Mutations in a minibinder against a DUF7718 domain-containing protein

The target is a DUF7718 domain-containing protein from the Parcubacteria group.

Target sequence: MTKFVLTITPTDKIHVSFLQRKNKILKFSVHYTARVNKRWISVIRYDTAHKFWRIPHKHLFYIKKKPVIIFEKEQNYNTLFTKAYEDIKKNYQKYKENYLTNK

Starting binder: MKKKYSKEERREILKKFYRKFLRRVKKYLKNNPSLLRFLEKAEDKLSEDVMGEKIEEFEYRIGGEYADVHMEIHDFLDEYEEYLEQ

Predicted starting complex, target first:
Amino acid sequence: MTKFVLTITPTDKIHVSFLQRKNKILKFSVHYTARVNKRWISVIRYDTAHKFWRIPHKHLFYIKKKPVIIFEKEQNYNTLFTKAYEDIKKNYQKYKENYLTNK
Amino acid sequence: MKKKYSKEERREILKKFYRKFLRRVKKYLKNNPSLLRFLEKAEDKLSEDVMGEKIEEFEYRIGGEYADVHMEIHDFLDEYEEYLEQ
Repeated sequence: MTKFVLTITPTDKIHVSFLQRKNKILKFSVHYTARVNKRWISVIRYDTAHKFWRIPHKHLFYIKKKPVIIFEKEQNYNTLFTKAYEDIKKNYQKYKENYLTNK
Repeated sequence: MKKKYSKEERREILKKFYRKFLRRVKKYLKNNPSLLRFLEKAEDKLSEDVMGEKIEEFEYRIGGEYADVHMEIHDFLDEYEEYLEQ
């Protein structure tokens, strides 16, 4: 299992984990966290890590409402992993604002 | 036999990794004893048959406020799965 943290800013981090065999990603997680009110909070996470969730999905988190789970149609994990990373890298500010405003 | 461990052995191994997870998250939940008690009570009902449902319930109850707890859940699941597959 490969794990690392990418720091976007001092208050914004992407936590990456994946298992790869023969150049194929077998499972992964790409998890954006932000520093809010002296705590690291979960903003968005793309995930294939759960045994019973064979369909890739993302979690959208909010400060005062229940998280939303959206299933991803892409079934190639190498492609989805790249998409997840690029989506967060490009859009983390929007996702953080949505978390803070419950949108 | 397709699997190295029996169903009951796997359940006990799962609970051992879950107890390790519980010890790790105490520091993050000092100010939320209700959530800690919720996670502690779940141990008795854990098995592979209900794990997906239970993890969904945990993530729903935890919400976005506790990123470290979410990361510990995933570490626990990864460690359990890696242990079984060696």

All structures and binding outcomes described here are computed predictions, not measurements.

1. Q: Are proline in place of binder Ala67 and lysine in place of His74 predicted to strengthen or weaken binding? A: Neither; predicted binding stays about the same, so the starting design remains the reference, the best so far and the base for each mutant. In helix 4, proline still rests on target Thr33, Trp40 and Ile41 but, lacking an amide hydrogen, loses the backbone hydrogen bond to Trp40. Lysine trades hydrogen bonds with target Arg45 and Asp47 for contact with Ser29.

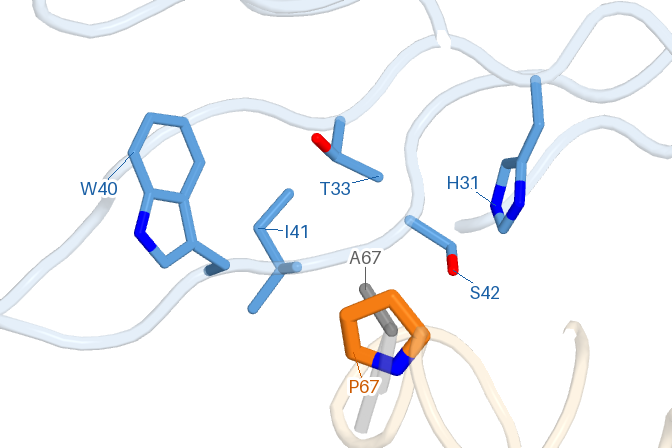
Proline (orange) in place of binder Ala67 (gray), with target residues including Thr33, Trp40 and Ile41 in blue. In every panel, a dashed line is a polar contact in that particular model; some don't hold up in repeat predictions, and the text doesn't count them.

2. Q: What happens with leucine in place of binder Glu65 and alanine in place of Met71? A: Predicted binding gets much weaker. The binder's loop loses its salt bridge to target Arg39, and the short alanine in helix 4 gives up methionine's contact with target His15. Either loss could be responsible.

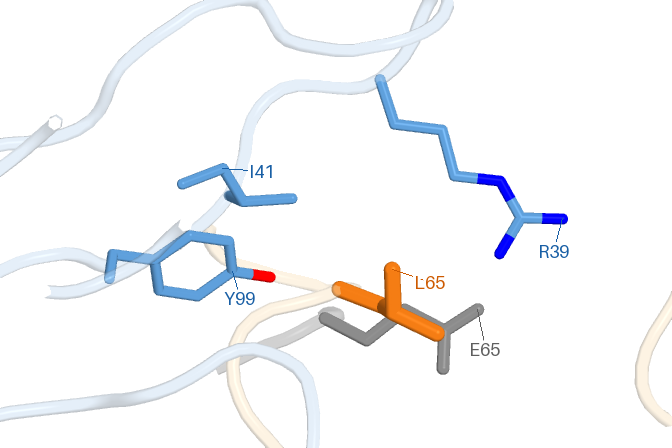
Leucine in place of Glu65, with target Arg39, Ile41 and Tyr99.

3. Q: True or false: tryptophan in place of binder Glu65 makes a weaker binder. A: True, it is predicted to be weaker. Tryptophan lies against target Arg39 and Ile41 and makes a backbone hydrogen bond to Arg39, but the salt bridge disappears. Together with mutant 2, this suggests that negative charge suits the position better than hydrophobic bulk.

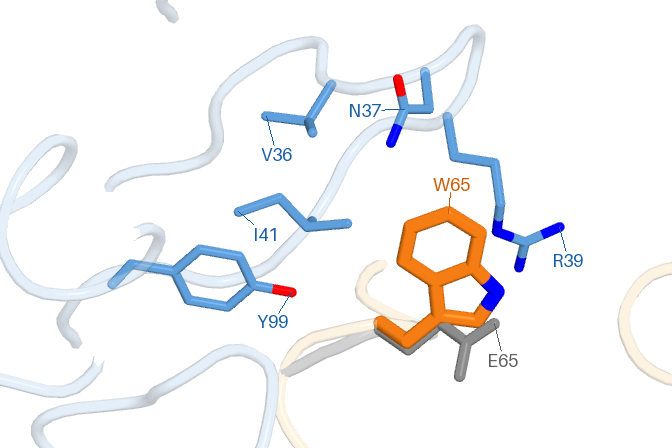
Tryptophan in place of Glu65, with target Arg39, Ile41 and Tyr99.

4. Q: Is tryptophan in place of binder Met71, with valine in place of Leu77, bad news for binding? A: Yes, predicted binding suffers badly. The original helix 4 residues touch target His15 and His50, respectively. The mutant cannot be placed reliably, so its contacts offer no explanation.

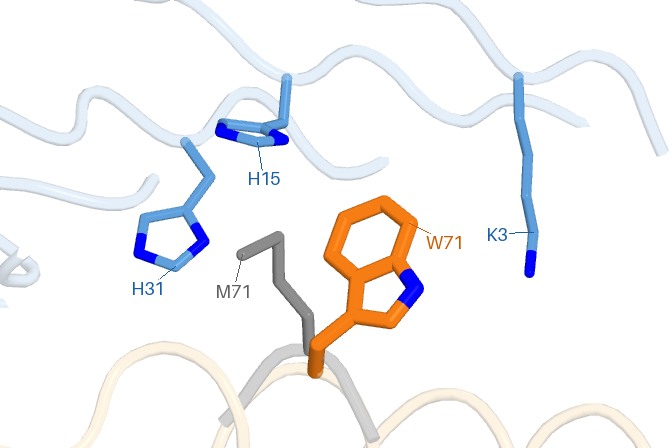
Tryptophan in place of Met71, with target Lys3, His15 and His31.

5. Q: Do histidine in place of binder Gly64 and glutamine in place of Met71 weaken binding? A: Yes, predicted binding falls sharply, and the binder's position becomes uncertain. In the reference, the loop glycine hydrogen-bonds backbone to backbone with target Ser42, while methionine meets target His15. A disturbed loop or the more polar glutamine could be to blame.

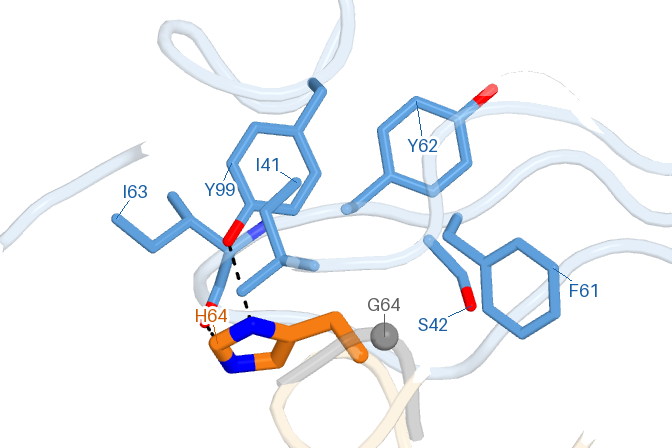
Histidine in place of Gly64, with target Ile41, Ser42 and Phe61.

6. Q: True or false: compared with the reference, glutamate in place of binder His74 changes binding very little. A: True, as modelled, and the reference stands. Hydrogen bonds to target Arg45 and Asp47 give way to one with His50. That bond and a new salt bridge from binder Asp78 to target Lys3 may offset placing glutamate near the target's negative Asp47.

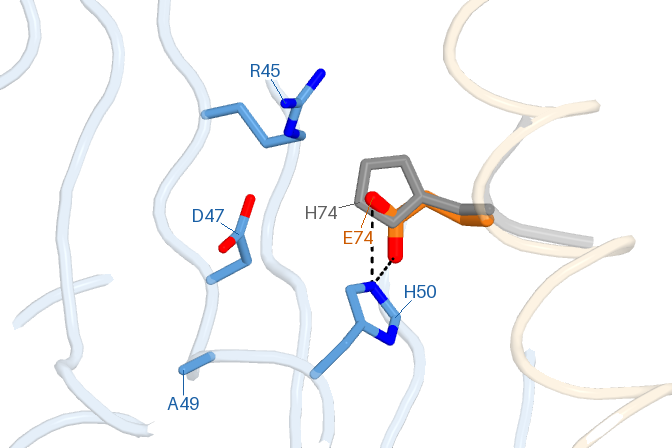
Glutamate in place of His74, with target Arg45, Asp47 and His50.

7. Q: Is valine in place of binder Gly63 predicted to strengthen or weaken binding? A: It is predicted to weaken it greatly. This loop glycine only grazes target Phe61, and the mutant has no dependable bound arrangement. The loop may need a backbone shape that branched valine adopts poorly.

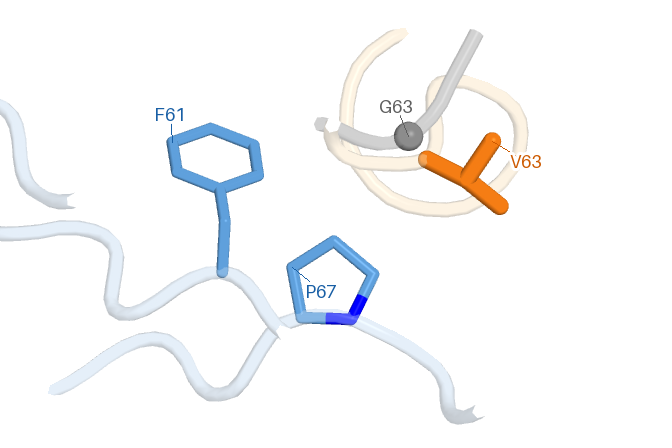
Valine in place of Gly63, with target Phe61 and Pro67.

8. Q: What happens with glutamine in place of binder Tyr60 and tyrosine in place of His70? A: Predicted binding improves, and this mutant becomes the reference. In helix 4, Tyr70 keeps histidine's contact with target Phe61, adds His31 and Arg45, and hydrogen-bonds to His59. In helix 3, Gln60 loses tyrosine's hydrogen bond to target Lys66, while binder Glu59 exchanges its salt bridge with target Arg45 for packing against His59 and Pro67. The larger ring at 70 plausibly covers the target's strands better, though neither mutation is tested alone.

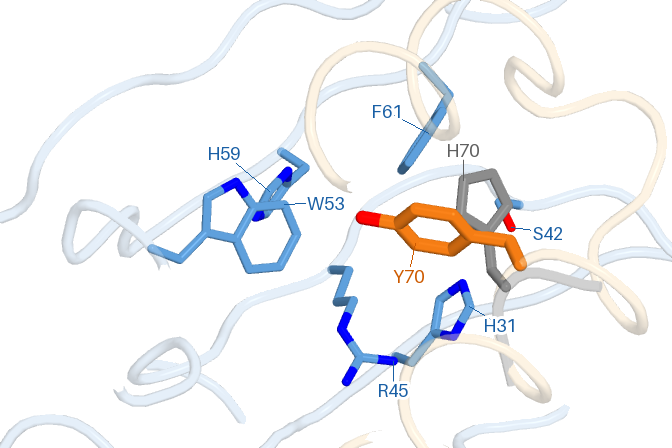
Tyrosine in place of His70, with target His31, Arg45, His59 and Phe61.

9. Q: True or false: glutamate in place of binder His74 makes this new reference a weaker binder. A: True, it is predicted to be far weaker. Histidine here nestles against target Arg45, His50 and Trp53. Glutamate keeps a hydrogen bond to target His50 but loses that packing and brings like charge near Asp47, while binder Tyr70 loses target His31 and Phe61. The mutation tolerated in mutant 6 may now cost more because it unsettles the tyrosine.

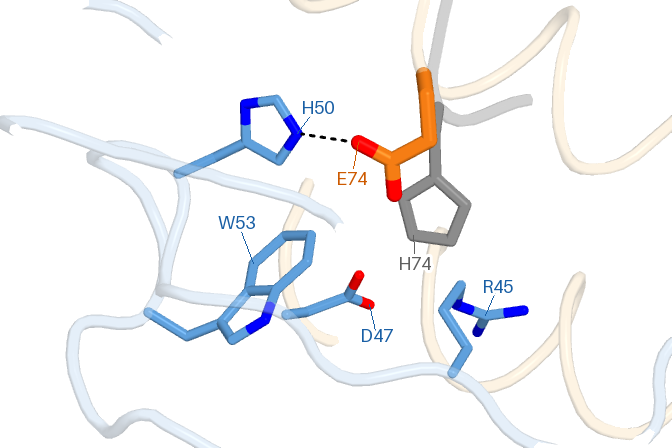
Glutamate in place of His74, with target Arg45, Asp47, His50 and Trp53.

10. Q: Is threonine in place of binder Gly52, with histidine in place of Leu77, bad news? A: Yes, predicted binding suffers. Threonine in helix 3 reaches target Trp53, which glycine only brushes, but histidine loses leucine's contacts with target His50 and Phe52. Binder Ile55 and Glu59 also part from target Trp53 and His59, respectively. These losses seem to outweigh the gain.

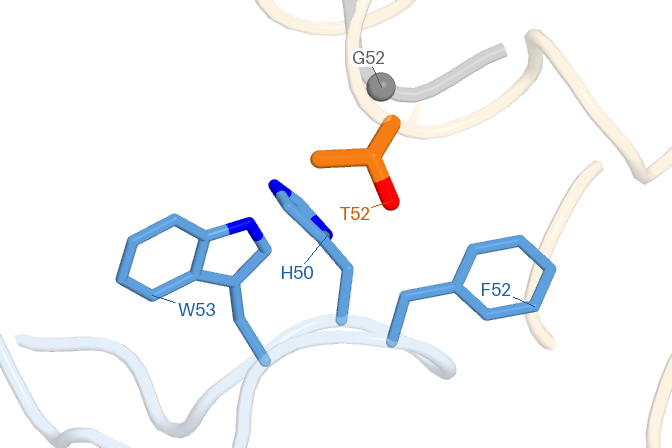
Threonine in place of Gly52, with target His50, Phe52 and Trp53.

11. Q: Does threonine in place of binder Glu59 weaken binding? A: No, it strengthens predicted binding and joins the reference. This helix 3 position still fits against target His59, Phe61 and Pro67, while binder Glu56 takes over the hydrogen bond to His59. Binder His74 also gains one to target Asp47. A smaller, uncharged side chain may suit this largely nonpolar patch and leave room for binder Glu56.

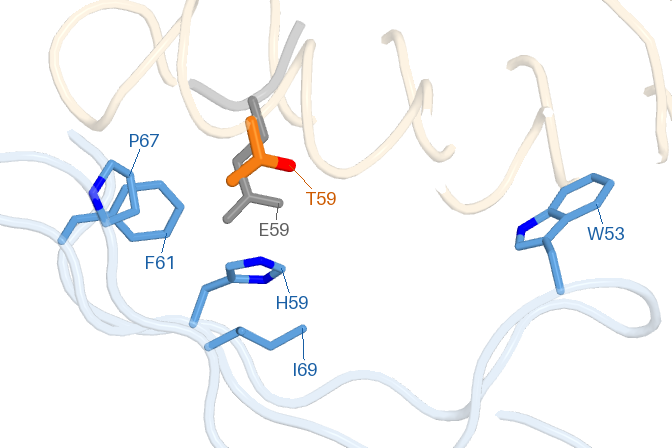
Threonine in place of Glu59, with target His59, Phe61 and Pro67.

12. Q: True or false: phenylalanine in place of binder Gln60 changes binding very little. A: False; predicted binding deteriorates greatly. The ring touches target Pro67 but cannot reproduce glutamine's hydrogen bond to its backbone, and binder Glu56 lets go of target His59. Those polar links appear to matter more than the added packing.

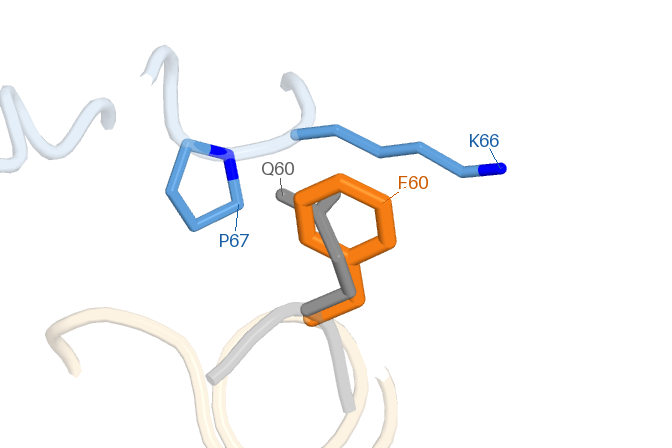
Phenylalanine in place of Gln60, with target Lys66 and Pro67.

13. Q: Is serine in place of binder Glu48 predicted to strengthen or weaken binding? A: It is predicted to weaken it severely. Glutamate in helix 3 lies against target Phe52. Serine may be too short to do so, or less favorable to the helix, but the mutant's placement is too uncertain to tell.

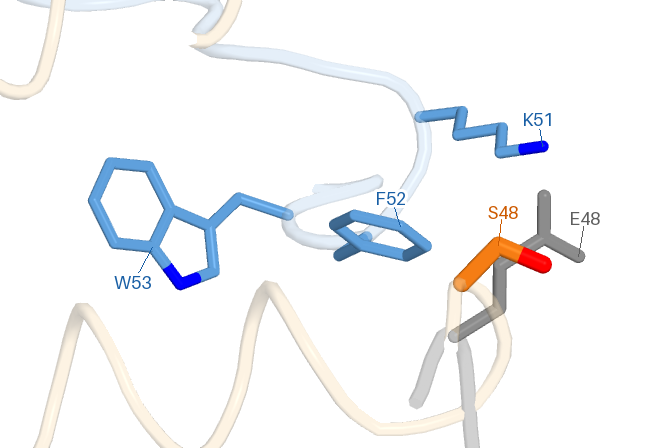
Serine in place of Glu48, with target Lys51, Phe52 and Trp53.

14. Q: What happens with tyrosine in place of binder Gln60? A: Predicted binding gets weaker. The restored starting residue leans on target Lys66 instead of bonding to the Pro67 backbone, and binder Glu56 loses packing with target His59. Glutamine's flexible amide again seems to suit this target loop better than a ring.

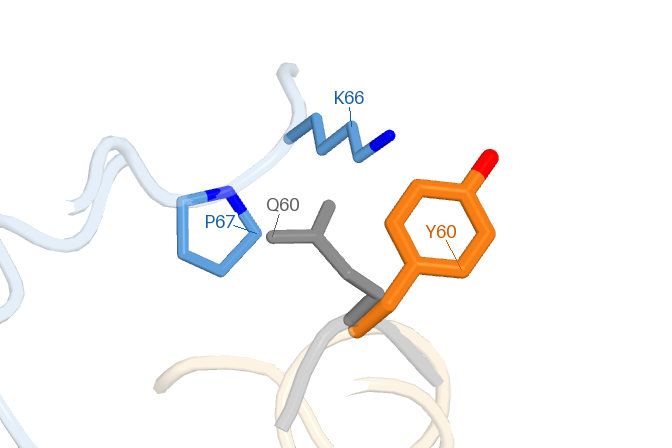
Tyrosine in place of Gln60, with target Lys66 and Pro67.

15. Q: True or false: isoleucine in place of binder Met51 makes a weaker binder. A: True, it is predicted to be much weaker. Contact at this position moves from target Trp53 to Phe52, and binder Glu56 and Thr59 both leave target His59 for Trp53. The branched side chain may shift how helix 3 sits.

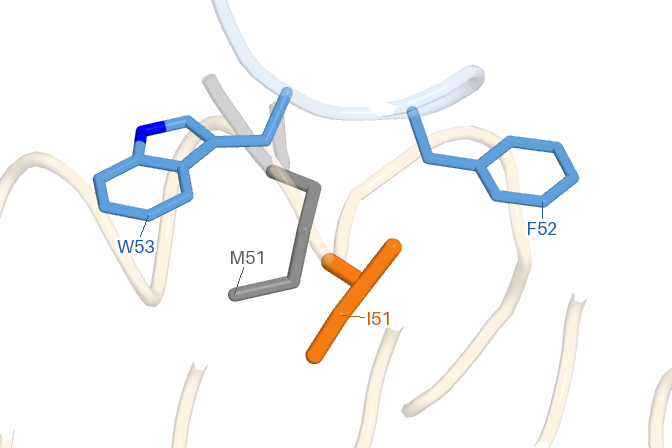
Isoleucine in place of Met51, with target Phe52 and Trp53.

16. Q: Is phenylalanine in place of binder Glu48, with methionine in place of Ile55, bad news? A: Yes, predicted binding suffers heavily. Phenylalanine retains target Phe52 and adds Lys51, while methionine loses isoleucine's faint contact with target Trp53. Further along helix 3, binder Glu56 and Thr59 again lose target His59, a possible cause that cannot be pinned on either mutation.

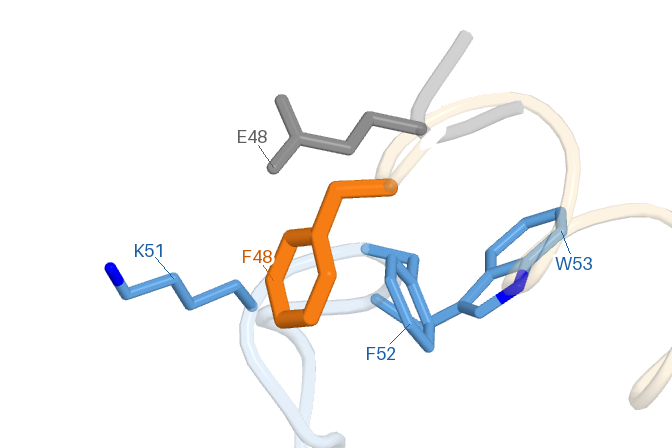
Phenylalanine in place of Glu48, with target Lys51, Phe52 and Trp53.

The best design is mutant 11, predicted to bind far better than the start. It carries threonine in place of Glu59, glutamine in place of Tyr60 and tyrosine in place of His70.

Final binder: MKKKYSKEERREILKKFYRKFLRRVKKYLKNNPSLLRFLEKAEDKLSEDVMGEKIEEFTQRIGGEYADVYMEIHDFLDEYEEYLEQ

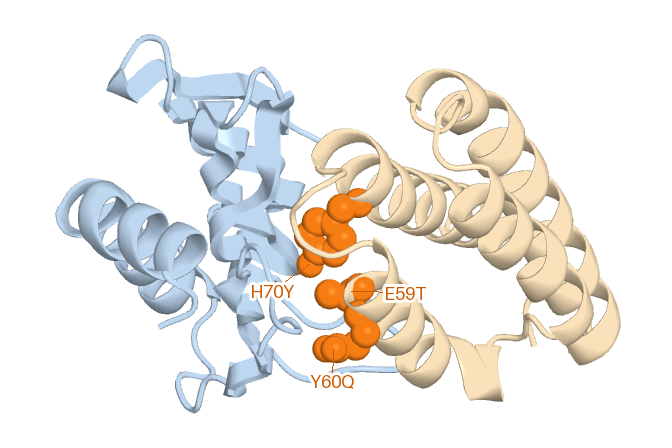
The final complex, with the target pale blue, the binder pale orange and side chains that differ from the start as orange spheres.

In binder helix 3, the predictions favor long, flexible Glu48 and Met51 against target Phe52 and Trp53, Glu56 and compact Thr59 at target His59, and the Gln60 amide at the backbone of target Pro67. In helix 4, they favor aromatic Tyr70 across target His31, Arg45 and Phe61, hydrogen-bonding His74 at target Asp47 and His50, and hydrophobic Met71 and Leu77, although these last two change only in double mutants. Binder Asp75, Asp78, Glu81 and Glu85, never varied, form modelled salt bridges with target lysines.

The predictions also favor keeping the binder's loop glycines and Glu65. They disfavor a ring at binder position 60, negative charge at 74 alongside Tyr70, and mutations that draw helix 3 away from target His59.